Scientist: The target is a bacterial BlaI/MecI/CopY family transcriptional regulator: MKSIKSKLSDTEFEVMKVVWENTPPITSAIVMEQLGNDKHWKIATVLTLLQRLVNKGFLRTEKFSKERLYYPIVDRDEYLTLETKKFIKEYHNNSLKSFMDLLFMAGSISSKEIEELDELIKNRKDWSD

The starting antibody Fv, numbered sequentially along each chain, is: VH: QVQLVQSGAEVKKPGASVKVSCKASGYTFTDDEFVWVRQAPGQGLEWMGDLYLEDGRTFYSENFKGRVTMTRDTSTSTVYMELSSLRSEDTAVYYCARLPLEENAYYHWGQGTLVTVSS VL: DIQMTQSPSSLSASVGDRVTITCQASQDIDGILSWYQQKPGKAPKLLIYYDDNLADGVPSRFSGSGSGQDYTLTISSLQPEDFATYYCLQGLQYPLTFGQGTKLEIK

Folding the sequences together gives this model.
């Protein structure tokens, strides 16, 4: 099947969050209700964004009766895993330490988060290299 | 072929109302978005509002809030825009346009309707 | 509300010239922008719709580009029929807003 070739725009990611948070099939009405109305989007905006996601390989679509139905092809954790790997590769030369050092410098990690990371590391018996 | 034919030019006095029609033909009148746009002489394009055919929902520009009403008649494949309490600055060409939501196609435009408001 | 600012307001050019017209949105509109051509006494005509797509029957000398807040319409080699006024329209959210227009005139 097609692999992901493109990064999601911020707007496209917001639509995919609605898709991933709901049981398929997804309709434009669900996206309007949970996102579009609050953003003051046109219905045509939602349809355009959904079609972009189909074209990028994130969704498949079929028409059933009067409605167009959408189904996720790409899993949320799969997408985020790939994007995280790309980010660390591009900006940190595959160095997790480099990434973490910058988060510490920015003050982005709380004491509670450090404890959570420590527990995560201690709980992992086998580490992927 | 798809056509949008608008009603003819109108001359109105200040304070009156005008109702412009936009009749669609050459396709099945289905789930469409209709847009009304106006253009005063020598000026740019100004969005007035949208009408969704499926349920009749409307969205109006605040510049016209309270004075504009958009309606549909599915039996005649016609949409309407009514502008009330007309002023001289409402003199403009009024355009309708449609976007078929089912096919995600282009906006198709009517020929325009000149409305002249003069005392 | 999203403001659309077109530049330039008017432009003189000769047949064969390459012309660019820009629109700047006051916020990110994620490419949900269309370009229209209008000749005097005529309805606007769609040139480019979302994702830089040419409308049916529009010559390939027209192209759209841009992302985020900044968008450009390019005519690679002007023809006599291209002298018109051009408008961008953001379609992302209500209220829908046009740019103020760019009048392209014969030099």
């Amino acid at each position: 099947m097609k692999s992901i070739k493109s990064k999601l725009s911020d707007t496209e990611f917001e639509v995919m969050k609605v898709v991933w948070e709901n049981t398929p099939p997804i309709t434009s009405a669900i996206v309007m209700e949970q996102l579009g109305n609050d953003k003051h989007w046109k219905i045509a905006t939602v349809l355009t964004l959904l079609q972009r996601l189909v074209n990028k390989g994130f969704l498949r679509t079929e028409k059933f009766s009067k409605e167009r139905l959408y189904y996720p092809i790409v899993d949320r954790d799969e997408y985020l895993t790939l994007e995280t790997k790309k980010f660390i590769k591009e900006y940190h030369n595959n160095s997790l330490k480099s990434f973490m050092d910058l988060l510490f410098m920015a003050g982005s990690i709380s004491s509670k988060e450090i404890e959570e990371l420590d527990e995560l590391i201690k709980n992992r018996k086998d580490w992927s290299d | 072929q798809v056509q949008l034919v608008q009603s003819g030019a109108e001359v109105k006095k200040p304070g009156a109302s005008v109702k412009v029609s936009c009749k669609a033909s050459g396709y099945t009148f289905t789930d469409d978005e209709f847009v009304w746009v106006r253009q005063a002489p020598g000026q740019g394009l100004e969005w007035m509002g949208d009408l969704y055919l499926e349920d009749g929902r409307t969205f109006y520009s605040e510049n016209f809030k309270g004075r504009v009403t958009m309606t549909r008649d599915t039996s005649t494949s016609t949409v309407y825009m009514e502008l009330s309490s007309l002023r001289s600055e409402d003199t403009a060409v009024y355009y309708c346009a449609r976007l078929p939501l089912e096919e995600n196609a282009y906006y198709h435009w009517g020929q325009g309707t000149l409305v002249t408001v003069s005392s | 509300d999203i403001q659309m600012t077109q530049s330039p307001s008017s432009l003189s050019a000769s047949v064969g010239d390459r012309v660019t017209i820009t629109c700047q949105a006051s916020q990110d509109i994620d490419g949900i922008l269309s370009w229209y051509q209008q000749k005097p006494g005529k309805a606007p005509k769609l040139l480019i719709y979302y994702d830089d797509n040419l409308a049916d029957g529009v010559p390939s000398r027209f192209s759209g580009s841009g992302s985020g807040q900044d968008y450009t319409l390019t005519i690679s080699s002007l023809q006599p029929e291209d002298f018109a006024t051009y408008y961008c329209l953001q379609g992302l959210q209500y209220p829908l807003t046009f740019g103020q227009g760019t009048k392209l005139e014969i030099k």

Colleague: All structures and changes in binding here are predictions, not measurements.

Scientist: Would you estimate that heavy Y107N with light Y50F strengthens, weakens or preserves binding?

Colleague: Preserves it, by this estimate. Heavy position 107, in CDR-H3, has no stable target contact either way. In CDR-L2, light Phe50 rests against target Thr48 as the tyrosine did, suggesting the ring is enough. Heavy Asn104 gains a hydrogen bond to target Lys42, but the parent sequence stays.

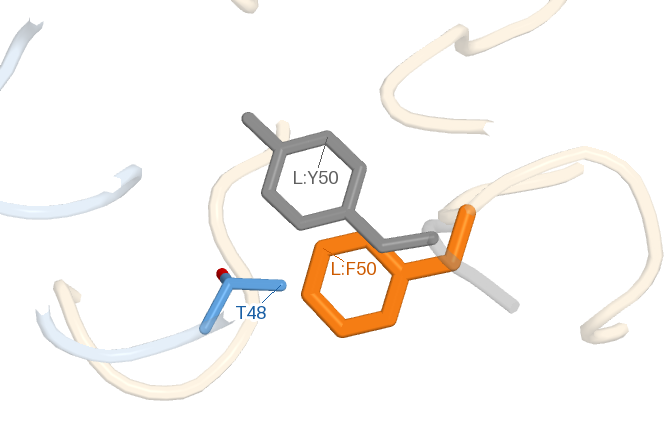
Light Y50F beside target Thr48, with the old side chain gray, the new one orange and the target blue. Dashes in these pictures mark polar contacts in a single prediction; the text follows the consensus of the predictions, so the two can differ.

Scientist: Hypothetically, would light D51Y make binding worse or better?

Colleague: Worse, as predicted. Light Asp51 grazes target Arg52, whereas tyrosine finds no lasting partner. Removing a negative charge near that arginine may be the cost.

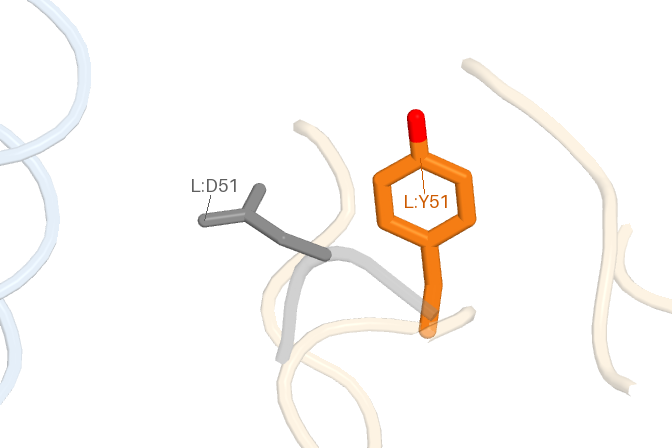
Light D51Y, with the old binder overlaid on the new pose and no target residue near enough to draw.

Scientist: Is binding worse or better with light G91Y?

Colleague: Worse, in the model. This CDR-L3 position keeps its backbone hydrogen bond to target Thr45, so the contacts don't explain it. Perhaps the ring crowds the loop.

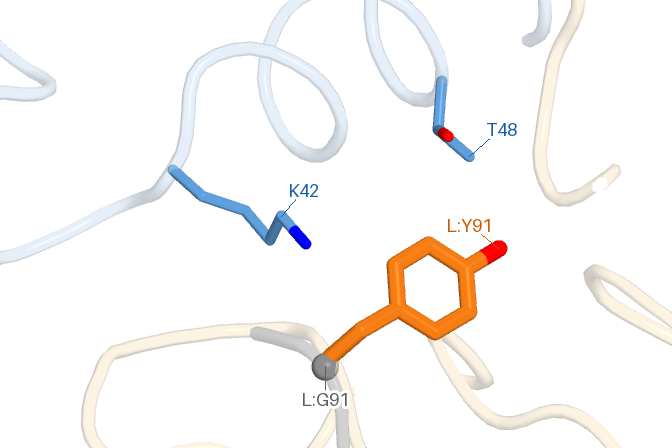
Light G91Y with target Lys42 and Thr48.

Scientist: Would heavy N104S with light L92V be preferred over the parent sequence?

Colleague: No, the parent is expected to bind better. In CDR-H3, serine loses heavy Asn104's faint contact with target Thr48. Light Val92 keeps the backbone bond to target Thr45 and adds one to Lys42, but gives up leucine's packing on Trp41. Either shortened side chain could be responsible.

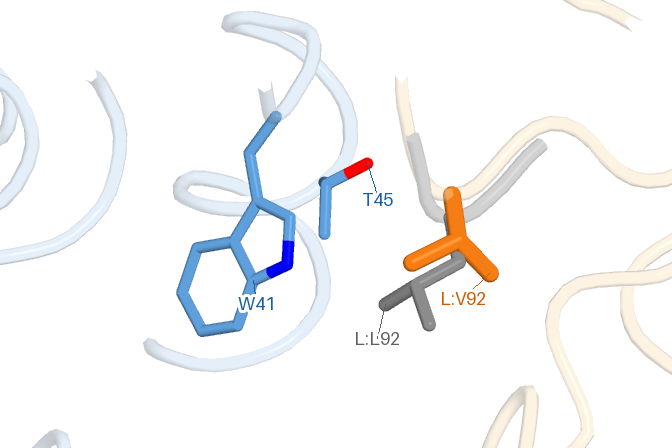
Light L92V with target Trp41 and Thr45.

Scientist: Should light G31W be considered a downgrade?

Colleague: Yes, a predicted downgrade. In CDR-L1, glycine only brushes target Arg52, while tryptophan lies against it. The added contact doesn't account for the decline, though the loop may need glycine's flexibility.

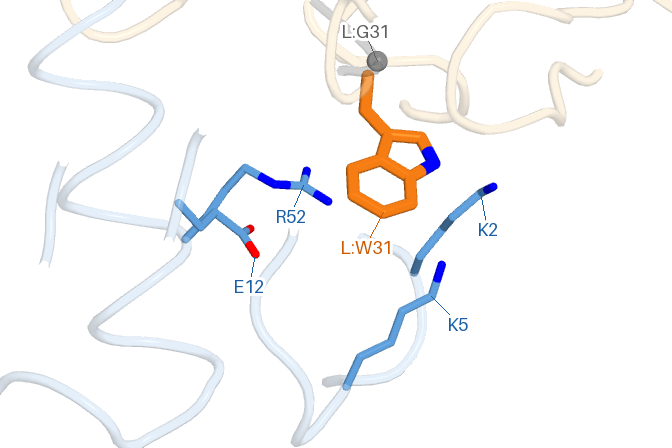
Light G31W with target Lys2, Lys5, Glu12 and Arg52.

Scientist: What is your estimate for heavy R57L: does it strengthen, weaken or preserve binding?

Colleague: Weakens it, by this estimate. Heavy Arg57, in CDR-H2, just reaches target Ile43, and the shorter leucine makes no consistent contact. So faint a contact is only a tentative explanation.

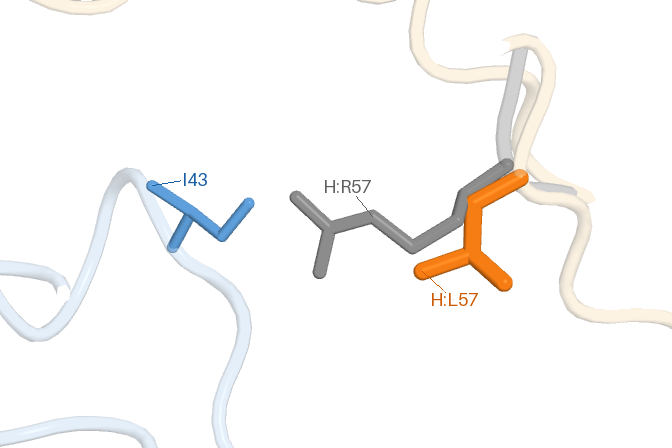
Heavy R57L with target Ile43.

Scientist: Would heavy D50S make this a worse binder or a better one?

Colleague: Worse, by prediction. Heavy Asp50, in CDR-H2, forms a salt bridge with target Lys42 that the short, neutral serine cannot. A new hydrogen bond from light Tyr50 to target Thr48 apparently doesn't compensate.

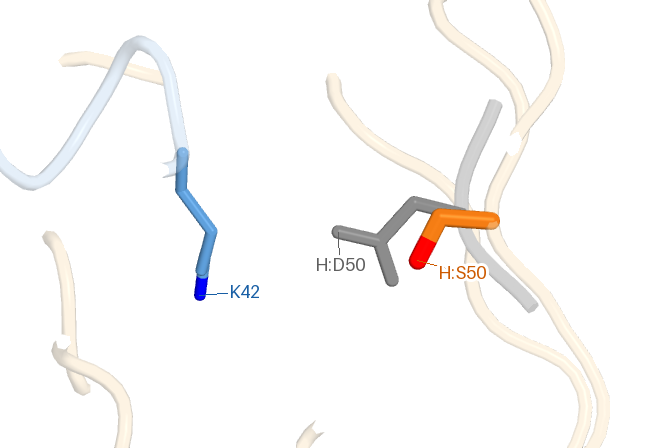
Heavy D50S with target Lys42.

Scientist: And is binding worse or better with heavy E54Y?

Colleague: Better, in the model, so this becomes the parent sequence. Neither residue at this CDR-H2 position holds a target contact, so the effect seems indirect. Target Lys42 gains packing from heavy Leu99 and hydrogen bonds from heavy Asn104 and the light Gly91 backbone. It loses its salt bridge to heavy Glu33, and light Leu92 loses its backbone bond to target Thr45.

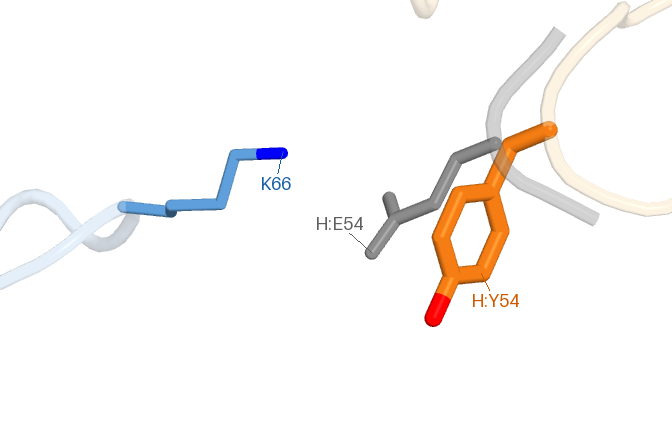
Heavy E54Y with target Lys66.

Scientist: Would heavy N104Y be preferred over that new parent?

Colleague: No, the parent is predicted to bind far better. Heavy Asn104 hydrogen-bonds to target Lys42 and Thr48 and sits against Ala44. Tyrosine trades that for packing on Thr48 and Gln51, while heavy Leu101 loses target Ala44 and Leu47. Salt bridges appear elsewhere, but the ring probably disrupts the fit of CDR-H3.

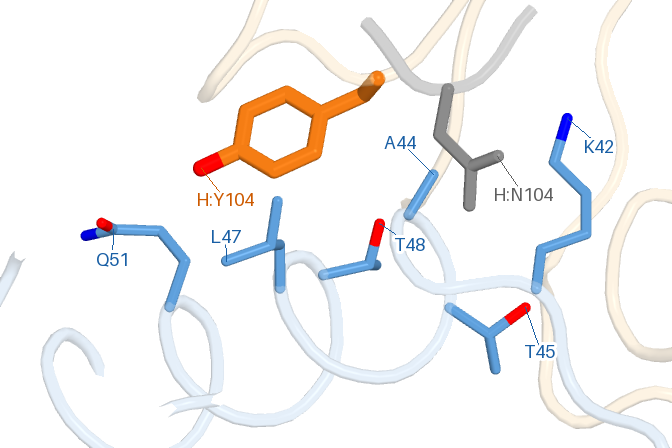
Heavy N104Y with target Lys42, Ala44, Thr45, Leu47, Thr48 and Gln51.

Scientist: Is light Y94V with light L96E a downgrade?

Colleague: No, a predicted upgrade, and both CDR-L3 substitutions join the parent sequence. Like the tyrosine, light Val94 bonds backbone to backbone with target His40 and packs against His40 and Lys42. Light Glu96 keeps leucine's packing on Lys42 and adds a salt bridge, though light Gly91 loses its bond there. The charge pairing is a plausible cause, but this trial cannot separate the substitutions.

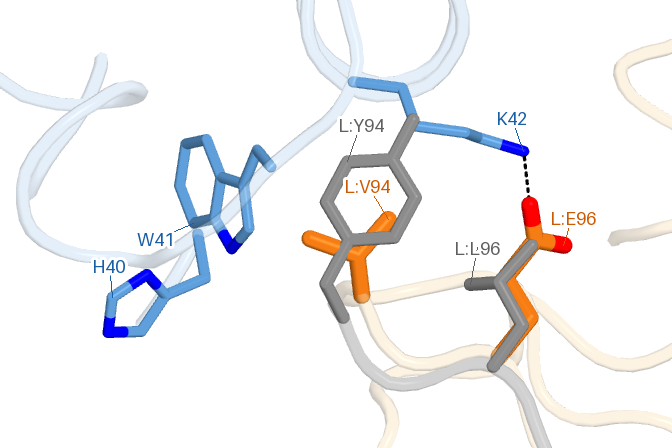
Light Y94V and L96E with target His40, Trp41 and Lys42.

Scientist: Do you estimate that heavy N104I with light I32L strengthens, weakens or preserves binding?

Colleague: Weakens it greatly, by this estimate. Heavy Ile104 leans on target Thr48, but its side chain cannot make asparagine's hydrogen bonds. In CDR-L1, light Leu32 keeps target Thr48 but loses Leu49, perhaps because it branches differently from isoleucine. Both losses could contribute.

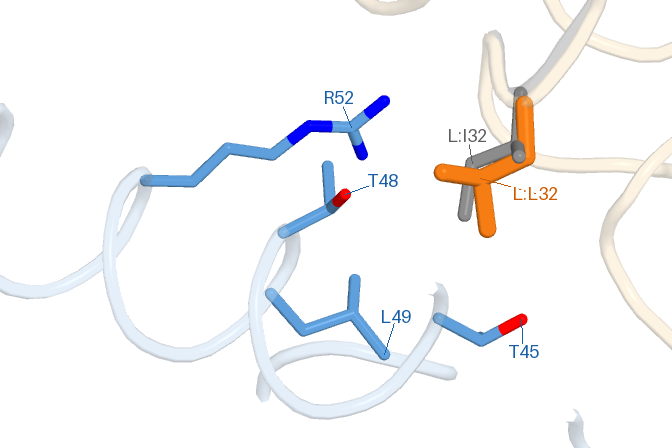
Light I32L with target Thr45, Thr48, Leu49 and Arg52.

Scientist: Hypothetically, would heavy Y52F with heavy L101F be worse or better?

Colleague: Much worse, as predicted. In CDR-H2, heavy Phe52 still meets target Ile43. Heavy Leu101, however, nestles against target Ile43, Ala44 and Leu47, while phenylalanine only skims Leu47. Heavy Asn104 also loses its bond to target Thr48, and light Asp51 its salt bridge to Arg52. I suspect the rigid ring at 101 fits poorly, although neither substitution appears alone.

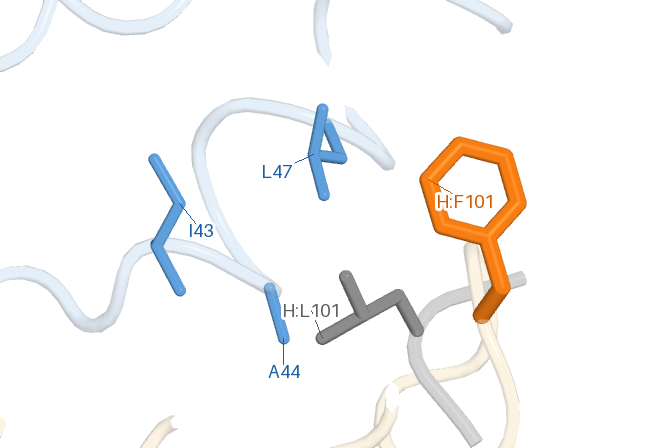
Heavy L101F with target Ile43, Ala44 and Leu47.

Scientist: Is binding worse or better with heavy R57G plus light L92D?

Colleague: Far worse in the model, and the antibody docks differently. Glycine loses heavy Arg57's marginal contacts with target Met32 and Asn37. Light position 92 exchanges its backbone bond to target Thr45 for a salt bridge to Arg68. With the pose altered, I can't apportion the loss.

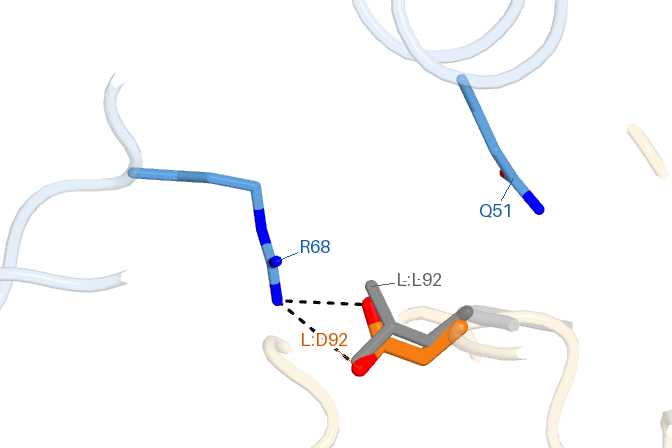
Light L92D with target Gln51 and Arg68, the old binder overlaid on the new pose.

Scientist: Would heavy Y52D with heavy N104D be preferred over the parent sequence?

Colleague: No, the parent is expected to bind much better. Heavy Asp52 still touches target Ile43, but puts a charge against a hydrophobic side chain. Heavy Asp104 keeps the hydrogen bond to target Thr48 while losing Lys42 and Ala44. Light Asp51's salt bridge to target Arg52 also goes. Either new charge might be responsible.

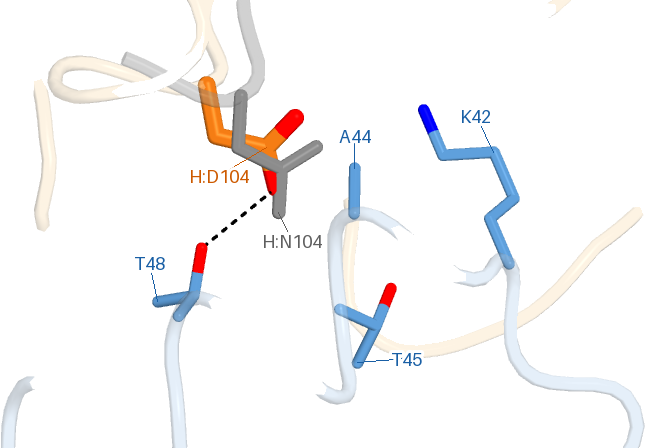
Heavy N104D with target Lys42, Ala44, Thr45 and Thr48.

Scientist: Which design comes out best overall?

Colleague: The one carrying heavy E54Y, light Y94V and light L96E. It is predicted to bind better than the start, with moderate confidence in its interface: VH: QVQLVQSGAEVKKPGASVKVSCKASGYTFTDDEFVWVRQAPGQGLEWMGDLYLYDGRTFYSENFKGRVTMTRDTSTSTVYMELSSLRSEDTAVYYCARLPLEENAYYHWGQGTLVTVSS VL: DIQMTQSPSSLSASVGDRVTITCQASQDIDGILSWYQQKPGKAPKLLIYYDDNLADGVPSRFSGSGSGQDYTLTISSLQPEDFATYYCLQGLQVPETFGQGTKLEIK

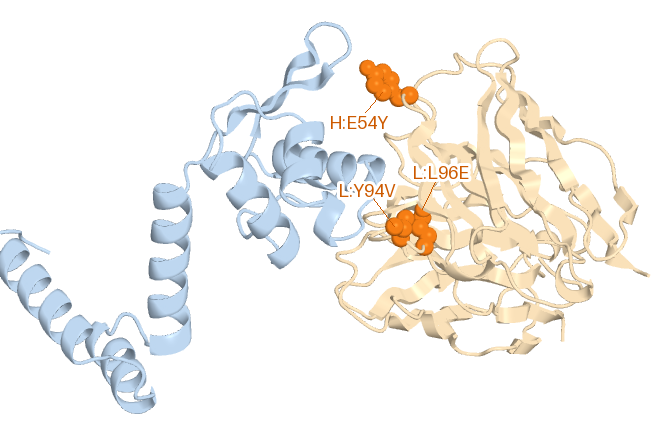
The final complex, target pale blue and binder pale orange, with side chains that differ from the start as orange spheres.

Scientist: What does this target want from a binder?

Colleague: The predictions favor surrounding target Lys42 with acidic and polar side chains: light Glu96, heavy Asp50 and Glu33, and heavy Asn104, which also bonds to target Thr48. They favor hydrophobic packing along the adjoining helix, with heavy Tyr52 and Leu101 on target Ile43, Leu101 also on Ala44 and Leu47, and light Ile32 and an aromatic at light 50 on Thr48.

Acidic light Asp30 and Asp51 suit target Arg52, while the CDR-L3 backbone holds target His40 and Thr45. Keep heavy Tyr54 and Arg57, though their roles are unclear. Avoid large rings at light 31, 51 and 91, at heavy 104 and probably at heavy 101, and don't assume an extra salt bridge makes up for lost packing.